# Substitutions in a nanobody directed at MJ0141

The target was the putative protein adenylyltransferase MJ0141, from Euryarchaeota.

Target sequence: MEIIEIIKEFKKDISTILKDKLDRVILFGSYARGDYDEESDVDVLILVKEMPTLKEKQKIIKIASRYSLKYDILISPIIYKKTIKTSFIDEVENYGVEV

Starting nanobody, numbered sequentially along the chain: QVQLVESGGGLVQAGGSLRLSCTASGRTSSIWLVAWFRQAPGKERDRVSAILLLLGVTWYHDSVKGRFTISRDNAKNTVYLQMNSLKPEDTAVYYCAAKALEGSRNLRRMDYWGQGTQVTVSS

Computed backbone of the complex, before any changes:
Amino acid sequence: MEIIEIIKEFKKDISTILKDKLDRVILFGSYARGDYDEESDVDVLILVKEMPTLKEKQKIIKIASRYSLKYDILISPIIYKKTIKTSFIDEVENYGVEV
Amino acid sequence: QVQLVESGGGLVQAGGSLRLSCTASGRTSSIWLVAWFRQAPGKERDRVSAILLLLGVTWYHDSVKGRFTISRDNAKNTVYLQMNSLKPEDTAVYYCAAKALEGSRNLRRMDYWGQGTQVTVSS
């Protein structure tokens, strides 16, 4: 199964936790550029309208861990409120792969 | 360094149960994932189950789902594999393996391996 399809499934699962808080899910880093290797994490930016609670964050991390074990990849989720403006966020929004 | 020692293997009739133990010693504080693998004669080594020690997230190969349960006792540095409803097809050498924080980020590559324990299921 290709990485984009895996991250689409991941997005569906986390949307049941985040519901209306979820804005976008963006694949970035080496997997988005295509220059990953066997040591690369799968970097995933999760943009939210409101920050999740600690319990919601724990559920998201557990979901990411299940996908990581199932597909032999290391999913590295990062959650940011969509209103935060940094050069990092701008780069991911402009050059990442939205799922 | 981390050493892993398996125990609890043996001969059992089909339908029976066994519990395997994997005890870690050495610099165990860096271990974050423990997995059980098995290798039958003439076959490749396959991952049977895994557990993340901190989060308790578990994984099972489809061939053992519902029959095997992985668990941990962090105070004893021990991971267990409870094997129920055993079938002759479960016959294999079972290996405990672990990943450390300082090791490879490739989940297919375990950093430490035990020497294995034989499980034989007779019909």
């Amino acid at each position: 199964m290709e990485i984009i399809e895996i991250i689409k499934e991941f997005k569906k699962d986390i949307s049941t936790i985040l519901k209306d808080k979820l804005d976008r899910v963006i694949l970035f880093g080496s997997y988005a550029r295509g220059d990953y290797d066997e040591e690369s994490d799968v970097d995933v930016l999760i943009l939210v309208k409101e920050m999740p609670t600690l319990k919601e964050k724990q559920k998201i991390i557990k979901i990411a861990s299940r996908y990581s074990l199932k597909y032999d990849i290391l999913i590295s989720p990062i959650i940011y409120k969509k209103t935060i403006k940094t050069s990092f966020i701008d780069e991911v929004e402009n050059y990442g792969v939205e799922v | 360094q981390v050493q892993l020692v398996e125990s609890g293997g043996g001969l059992v009739q089909a339908g029976g149960s066994l519990r395997l133990s994997c005890t870690a010693s050495g610099r165990t504080s860096s271990i974050w994932l423990v997995a059980w693998f098995r290798q039958a004669p003439g076959k490749e080594r396959d991952r049977v189950s895994a557990i993340l020690l901190l989060l308790g997230v578990t994984w099972y190969h489809d061939s053992v789902k519902g029959r095997f349960t992985i668990s941990r006792d962090n105070a004893k540095n021990t991971v267990y594999l409870q094997m129920n409803s055993l079938k002759p097809e479960d016959t294999a050498v079972y290996y405990c393996a672990a990943k450390a924080l300082e090791g490879s980020r490739n989940l297919r590559r375990m950093d430490y391996w035990g020497q294995g324990t034989q499980v034989t299921v007779s019909s």

All structures and outcomes here were predicted computationally, and none was tested by experiment.

## The CDR3 and CDR2 loops

The first variant, S104R/N106Q in CDR3, was predicted to be strongly deleterious. In the starting nanobody, S104 hydrogen-bonded to target E39 and N106 to target E38, both in an acidic loop. With the longer side chains, no reliable complex emerged. Short polar residues may fit this loop better, although the two substitutions could not be judged separately.

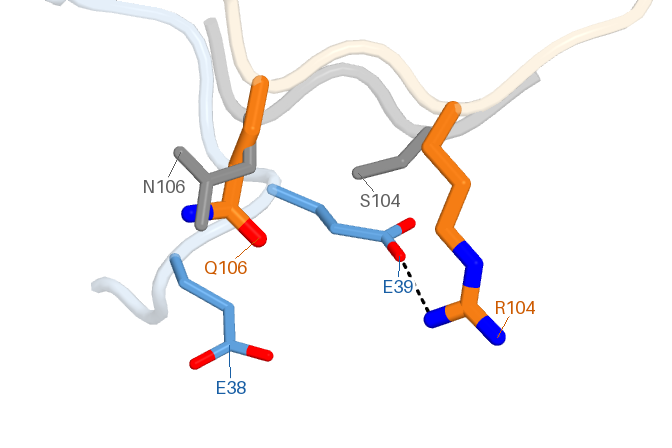
S104R/N106Q is shown near target E38 and E39, with old side chains in gray, new ones in orange and target residues in blue. Each close-up shows one of several predicted models, with close polar atoms joined by dashes; a bond that most other predictions lack is treated as absent in the text.

Predicted affinity decreased with L55A in CDR2, so the starting design remained the current lead. The leucine had grazed I61, K62 and S65 on a target helix, whereas alanine only just reached K62. Binder L52 gained a contact with target S65, apparently too little to compensate.

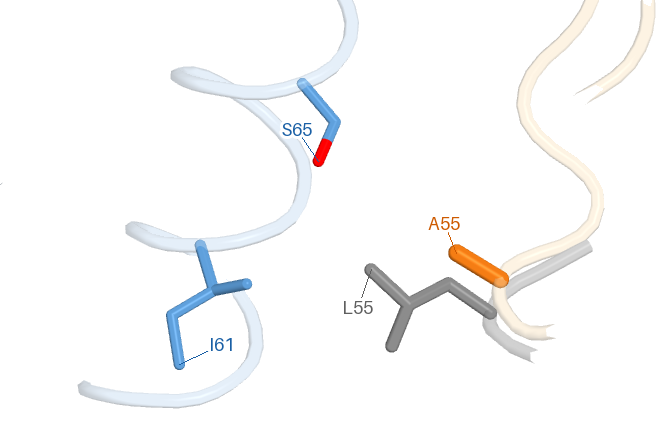
L55A is shown beside target I61 and S65.

L107M in CDR3 was computed to be favorable and became the current lead. Methionine kept the leucine's contacts with target D72, I73 and L74 and gave up the one with S68. That alone does not explain the gain, but a flexible, unbranched side chain may settle more easily against this partly hydrophobic loop.

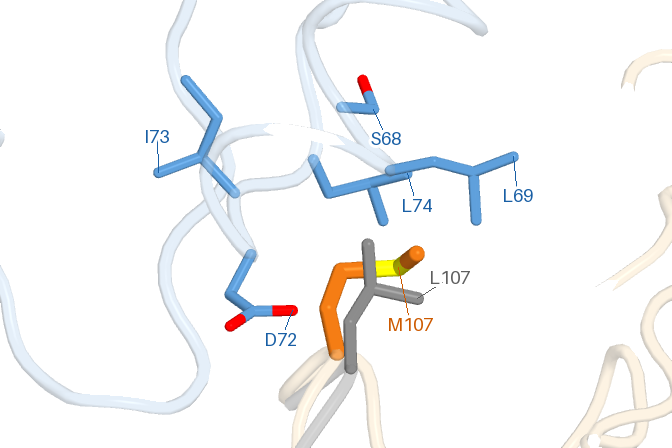
L107M is shown with target S68, L69, D72, I73 and L74.

On the M107 background, L55A was predicted to be deleterious. The shorter side chain again lost its glancing contacts with target I61 and S65 and barely reached K62, perhaps leaving the helix less well covered.

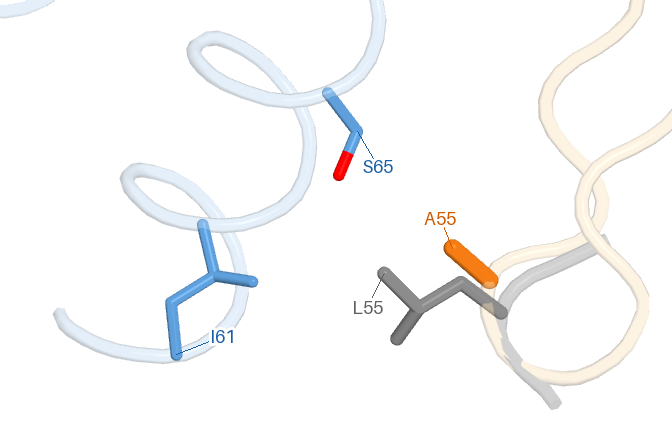
Target I61 and S65 are drawn next to L55A.

## CDR3 and the acidic loops

N106L sharply decreased predicted affinity. The asparagine had rested against target E38 and hydrogen-bonded to it, and with leucine the nanobody could not be placed with confidence. Leucine is similar in size but offers a carboxylate no polar partner, which suggested that polarity mattered here.

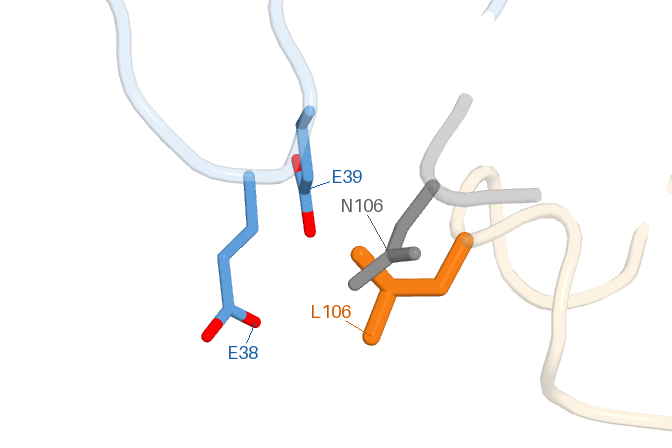
N106L is shown with target E38 and E39.

The pair R105D/N106D was computed to be highly unfavorable. Besides the bond from N106 to target E38, the current lead had used R105 for a salt bridge to target D41, a backbone hydrogen bond to E39 and packing against E39 and L74. The variant adopted another pose, in which D105 paired with target K57 and made a main-chain hydrogen bond to I79, while binder D106 lay against target I78. The acidic loop probably repelled the new carboxylates.

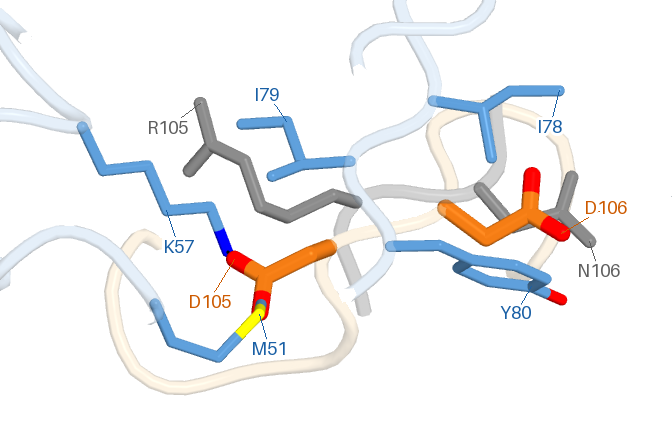
R105D/N106D is shown with the old binder laid onto the new pose, near target M51, K57, I78, I79 and Y80.

With R108F/R109Y, further along CDR3, predicted affinity fell steeply. R108 had formed a salt bridge with target D72, and R109 another with target E38. Aromatic rings cannot replace those charge pairs, which may be why no trustworthy pose was found.

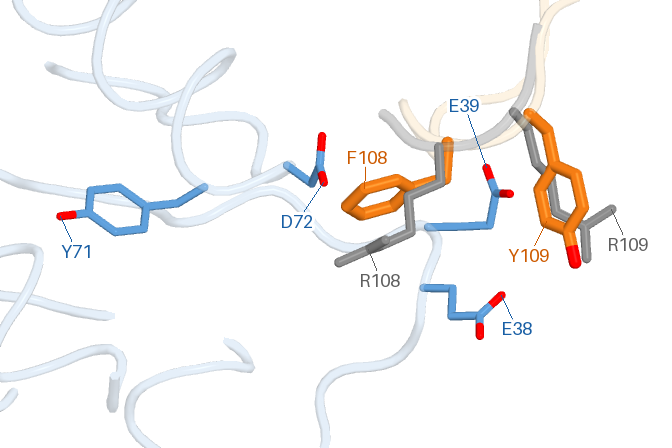
The R108F/R109Y variant is laid onto the earlier design's pose, beside target E38, E39, Y71 and D72.

## Around target S65 and D72

L52D/R109K, spanning CDR2 and CDR3, was predicted to be strongly beneficial, and both substitutions joined M107 in the current lead. Where L52 had simply leaned on target S65, aspartate made a hydrogen bond to it. K109 lost the arginine's salt bridge to target E38 and only brushed E39. Elsewhere, binder L33 now met target L69, and binder L55 sat more closely against target I61 and K62. A polar partner for the serine may have drawn the nanobody toward the helix, but neither substitution was tested alone.

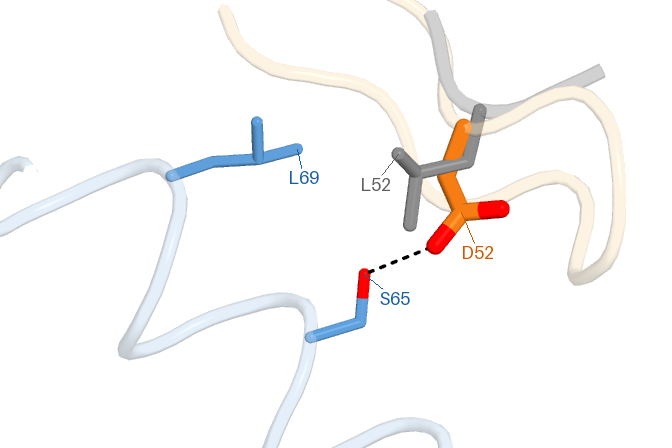
L52D is shown with target S65 and L69.

R108F by itself caused a large decrease in predicted affinity. Phenylalanine still lay against target D72, but the salt bridge was gone, implying that the arginine's charge mattered more than its bulk.

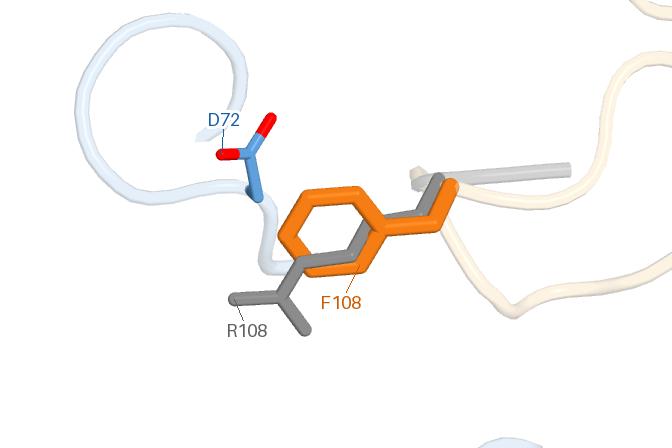
R108F is shown beside target D72.

R108Y was also computed to be very unfavorable. Tyrosine scarcely reached target D72, and its hydroxyl apparently could not stand in for the lost ion pair.

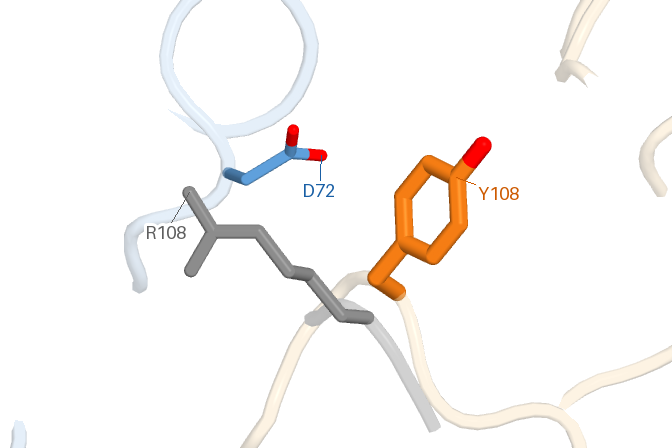
Target D72 is drawn next to R108Y.

## Between target E38 and L74

A50M/R105F, in CDR2 and CDR3, was predicted to be deleterious. The pose changed, with binder position 50 exchanging a faint contact with target L69 for packing against L74. F105 left the arginine's site at target E39, D41 and L74 for a patch formed by K57, I60, I61, P77 and I79, making a main-chain hydrogen bond to I79. Both variants that removed R105 thus shifted the pose. This suggested an anchoring role, although each carried a second substitution.

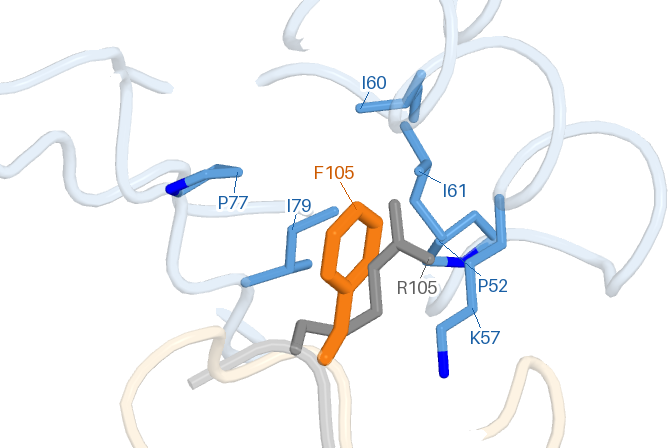
R105F is shown with the old binder laid onto the new pose, among target P52, K57, I60, I61, P77 and I79.

Predicted affinity dropped greatly with N106L/M107H. In the current lead, N106 touched target E38 and M107 lay along target D72, I73 and L74, but the variant gave no dependable complex. Since N106L alone had already been very costly, the histidine's share was unclear.

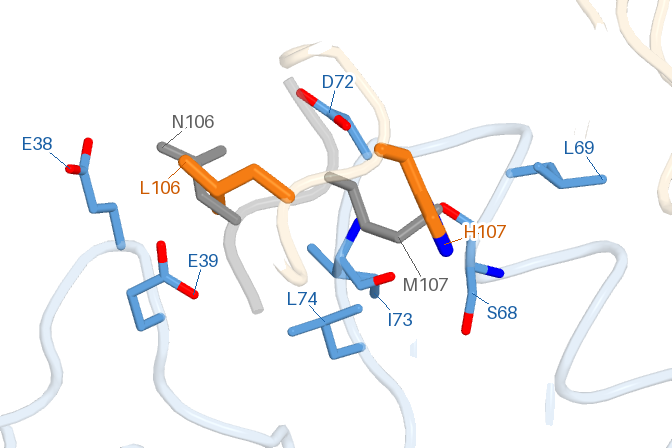
N106L/M107H is shown with target E38, E39, S68, L69, D72, I73 and L74.

N106L alone was predicted to be strongly deleterious on this background too. Leucine sat against target E38 and E39, and binder M107 gained a contact with target L69, but the hydrogen bonds from binder S104 and the R105 backbone to target E39 disappeared. N106 had no hydrogen bond to the target in this lead, so the cost may have come from a hydrophobic group disturbing the polar contacts around it.

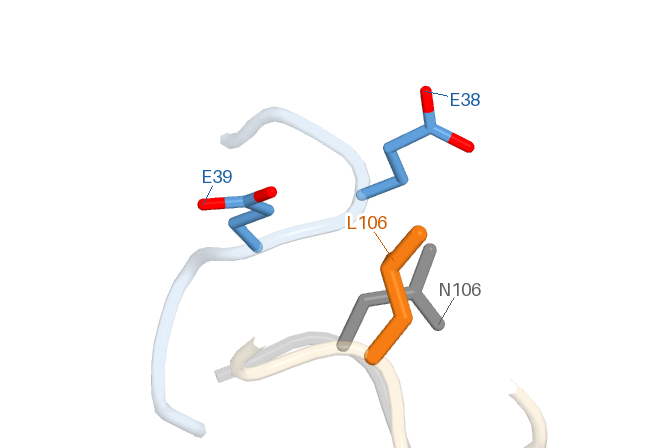
Target E38 and E39 are drawn beside N106L.

## CDR1 and CDR2 along the helix

L33V in CDR1 was predicted to be neutral and was not carried forward. Valine kept the leucine's contact with target L69, so a smaller aliphatic side chain seemed sufficient.

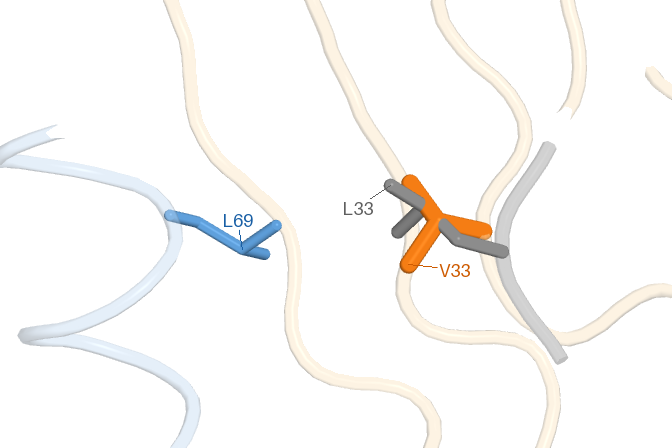
L33V is shown next to target L69.

L55W left predicted affinity about the same, and the current lead stood. Tryptophan retained the contacts with target I61 and K62 and extended to Q58, but covering more of the helix brought no evident benefit.

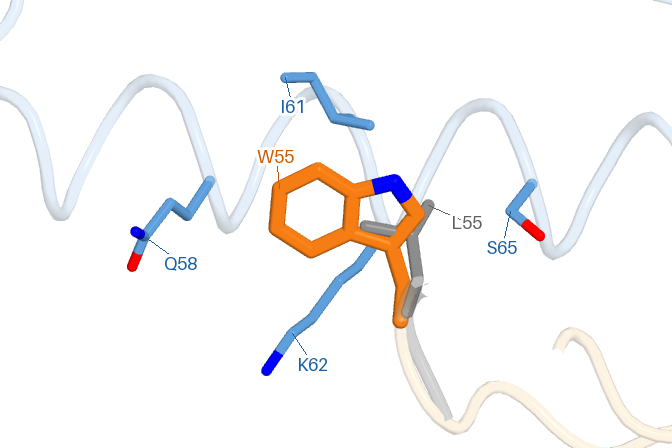
L55W is shown with target Q58, I61, K62 and S65.

L33F was computed to be unfavorable. Phenylalanine met target L69 just as leucine and valine had, so the contacts did not explain the difference. The rigid ring may have been too bulky for this spot.

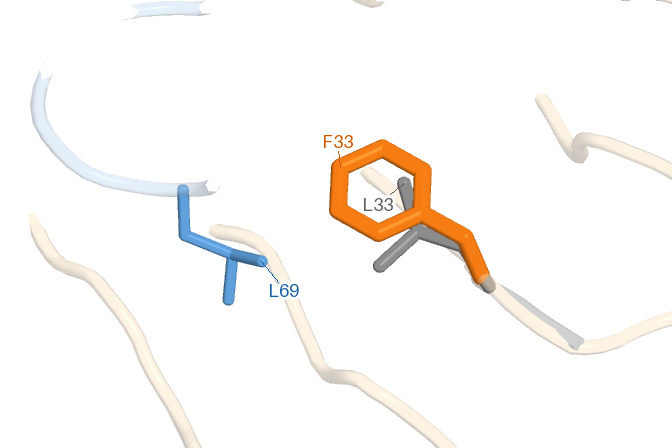
Target L69 is drawn beside L33F.

L55A, now made alongside D52, M107 and K109, increased predicted affinity and entered the current lead. The leucine's packing against target I61 and K62 gave way to a hydrogen bond from the A55 backbone to target K62. The same substitution had twice been unfavorable before L52D/R109K arrived. That pair may have repositioned CDR2 so that a small side chain let the main chain reach the lysine.

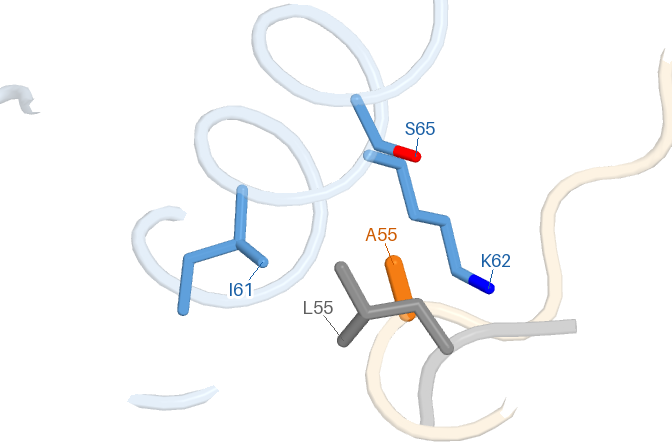
L55A is shown with target I61, K62 and S65.

## The contacts at target E38 and K62

In the A55 lead, N106L was computed to be highly unfavorable. Leucine touched target E38 and E39 but lacked the asparagine's hydrogen bond to E38. Although binder M107 again picked up target L69, binder W32 lost target L74, and binder R108 lost both its packing and its salt bridge with target D72. Once more, the disturbance appeared to spread beyond the substituted residue.

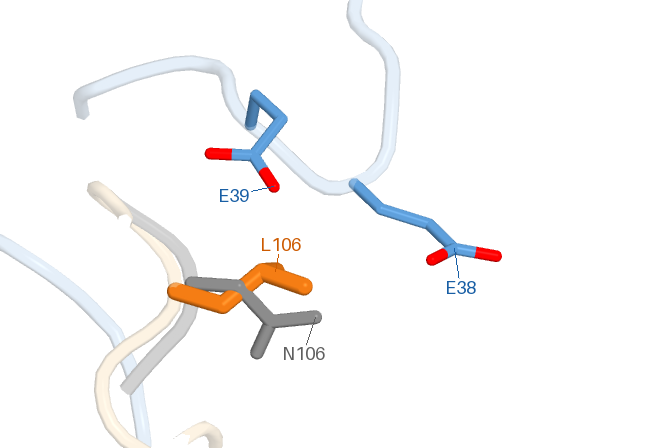
N106L is shown near target E38 and E39.

A55F decreased predicted affinity. Phenylalanine restored side-chain contact with target I61 and K62 but gave up the backbone hydrogen bond to K62, which on this background seemed to be worth more.

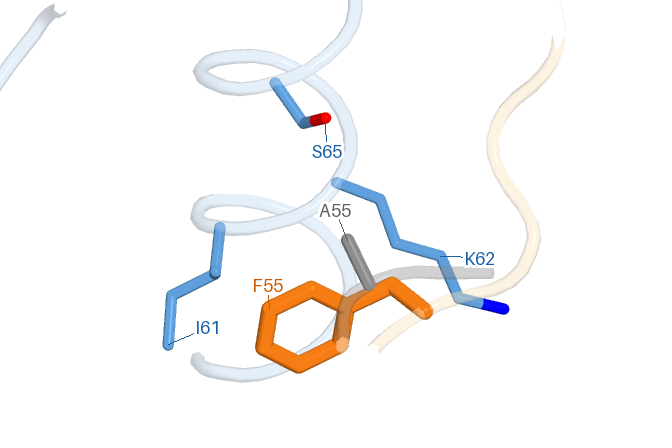
A55F is shown beside target I61, K62 and S65.

## The whole interface

The best design carried L52D/L55A/L107M/R109K. Its predicted affinity was far higher than that of the starting nanobody, and its interface was modelled with confidence.

Final sequence: QVQLVESGGGLVQAGGSLRLSCTASGRTSSIWLVAWFRQAPGKERDRVSAIDLLAGVTWYHDSVKGRFTISRDNAKNTVYLQMNSLKPEDTAVYYCAAKALEGSRNMRKMDYWGQGTQVTVSS

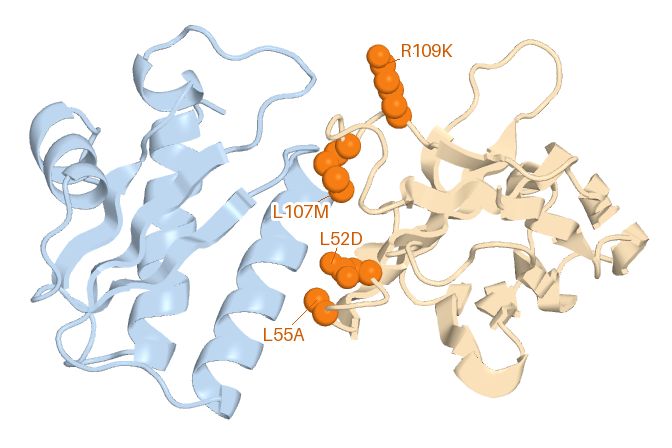
The final complex is shown with the target in pale blue, the binder in pale orange and the side chains that differ from the start as orange spheres.

At the target's acidic loops, the predictions favored positive and short polar side chains. Binder R105 paired with target D41, and binder R108 with target D72. Framework R47, which was never varied, also paired with target D72 and hydrogen-bonded to the backbone of target L69. Binder S104 and N106 supplied hydrogen bonds to target E39 and E38, respectively. The salt bridge from binder position 109 was dispensable, at least when lysine arrived together with D52.

Hydrophobic contact centered on target L69, I73 and L74. The predictions preferred methionine to leucine at binder position 107, and leucine or valine to phenylalanine at 33, while the unchanged W32 and W59 covered target L74 and L69. Along the helix, where binder V57 lay against target K62, S65 and R66, the favored design had binder D52 hydrogen-bonded to target S65. Alanine was preferred at binder position 55, but only once L52D/R109K was in place.

The predictions argued most firmly against leucine at binder position 106 and aromatic residues at 108. They also disfavored the paired substitutions that lengthened 104 and 106, put acids at 105 and 106, or otherwise removed R105. Overall, they favored keeping the charged and polar network of CDR3 intact over adding hydrophobic bulk.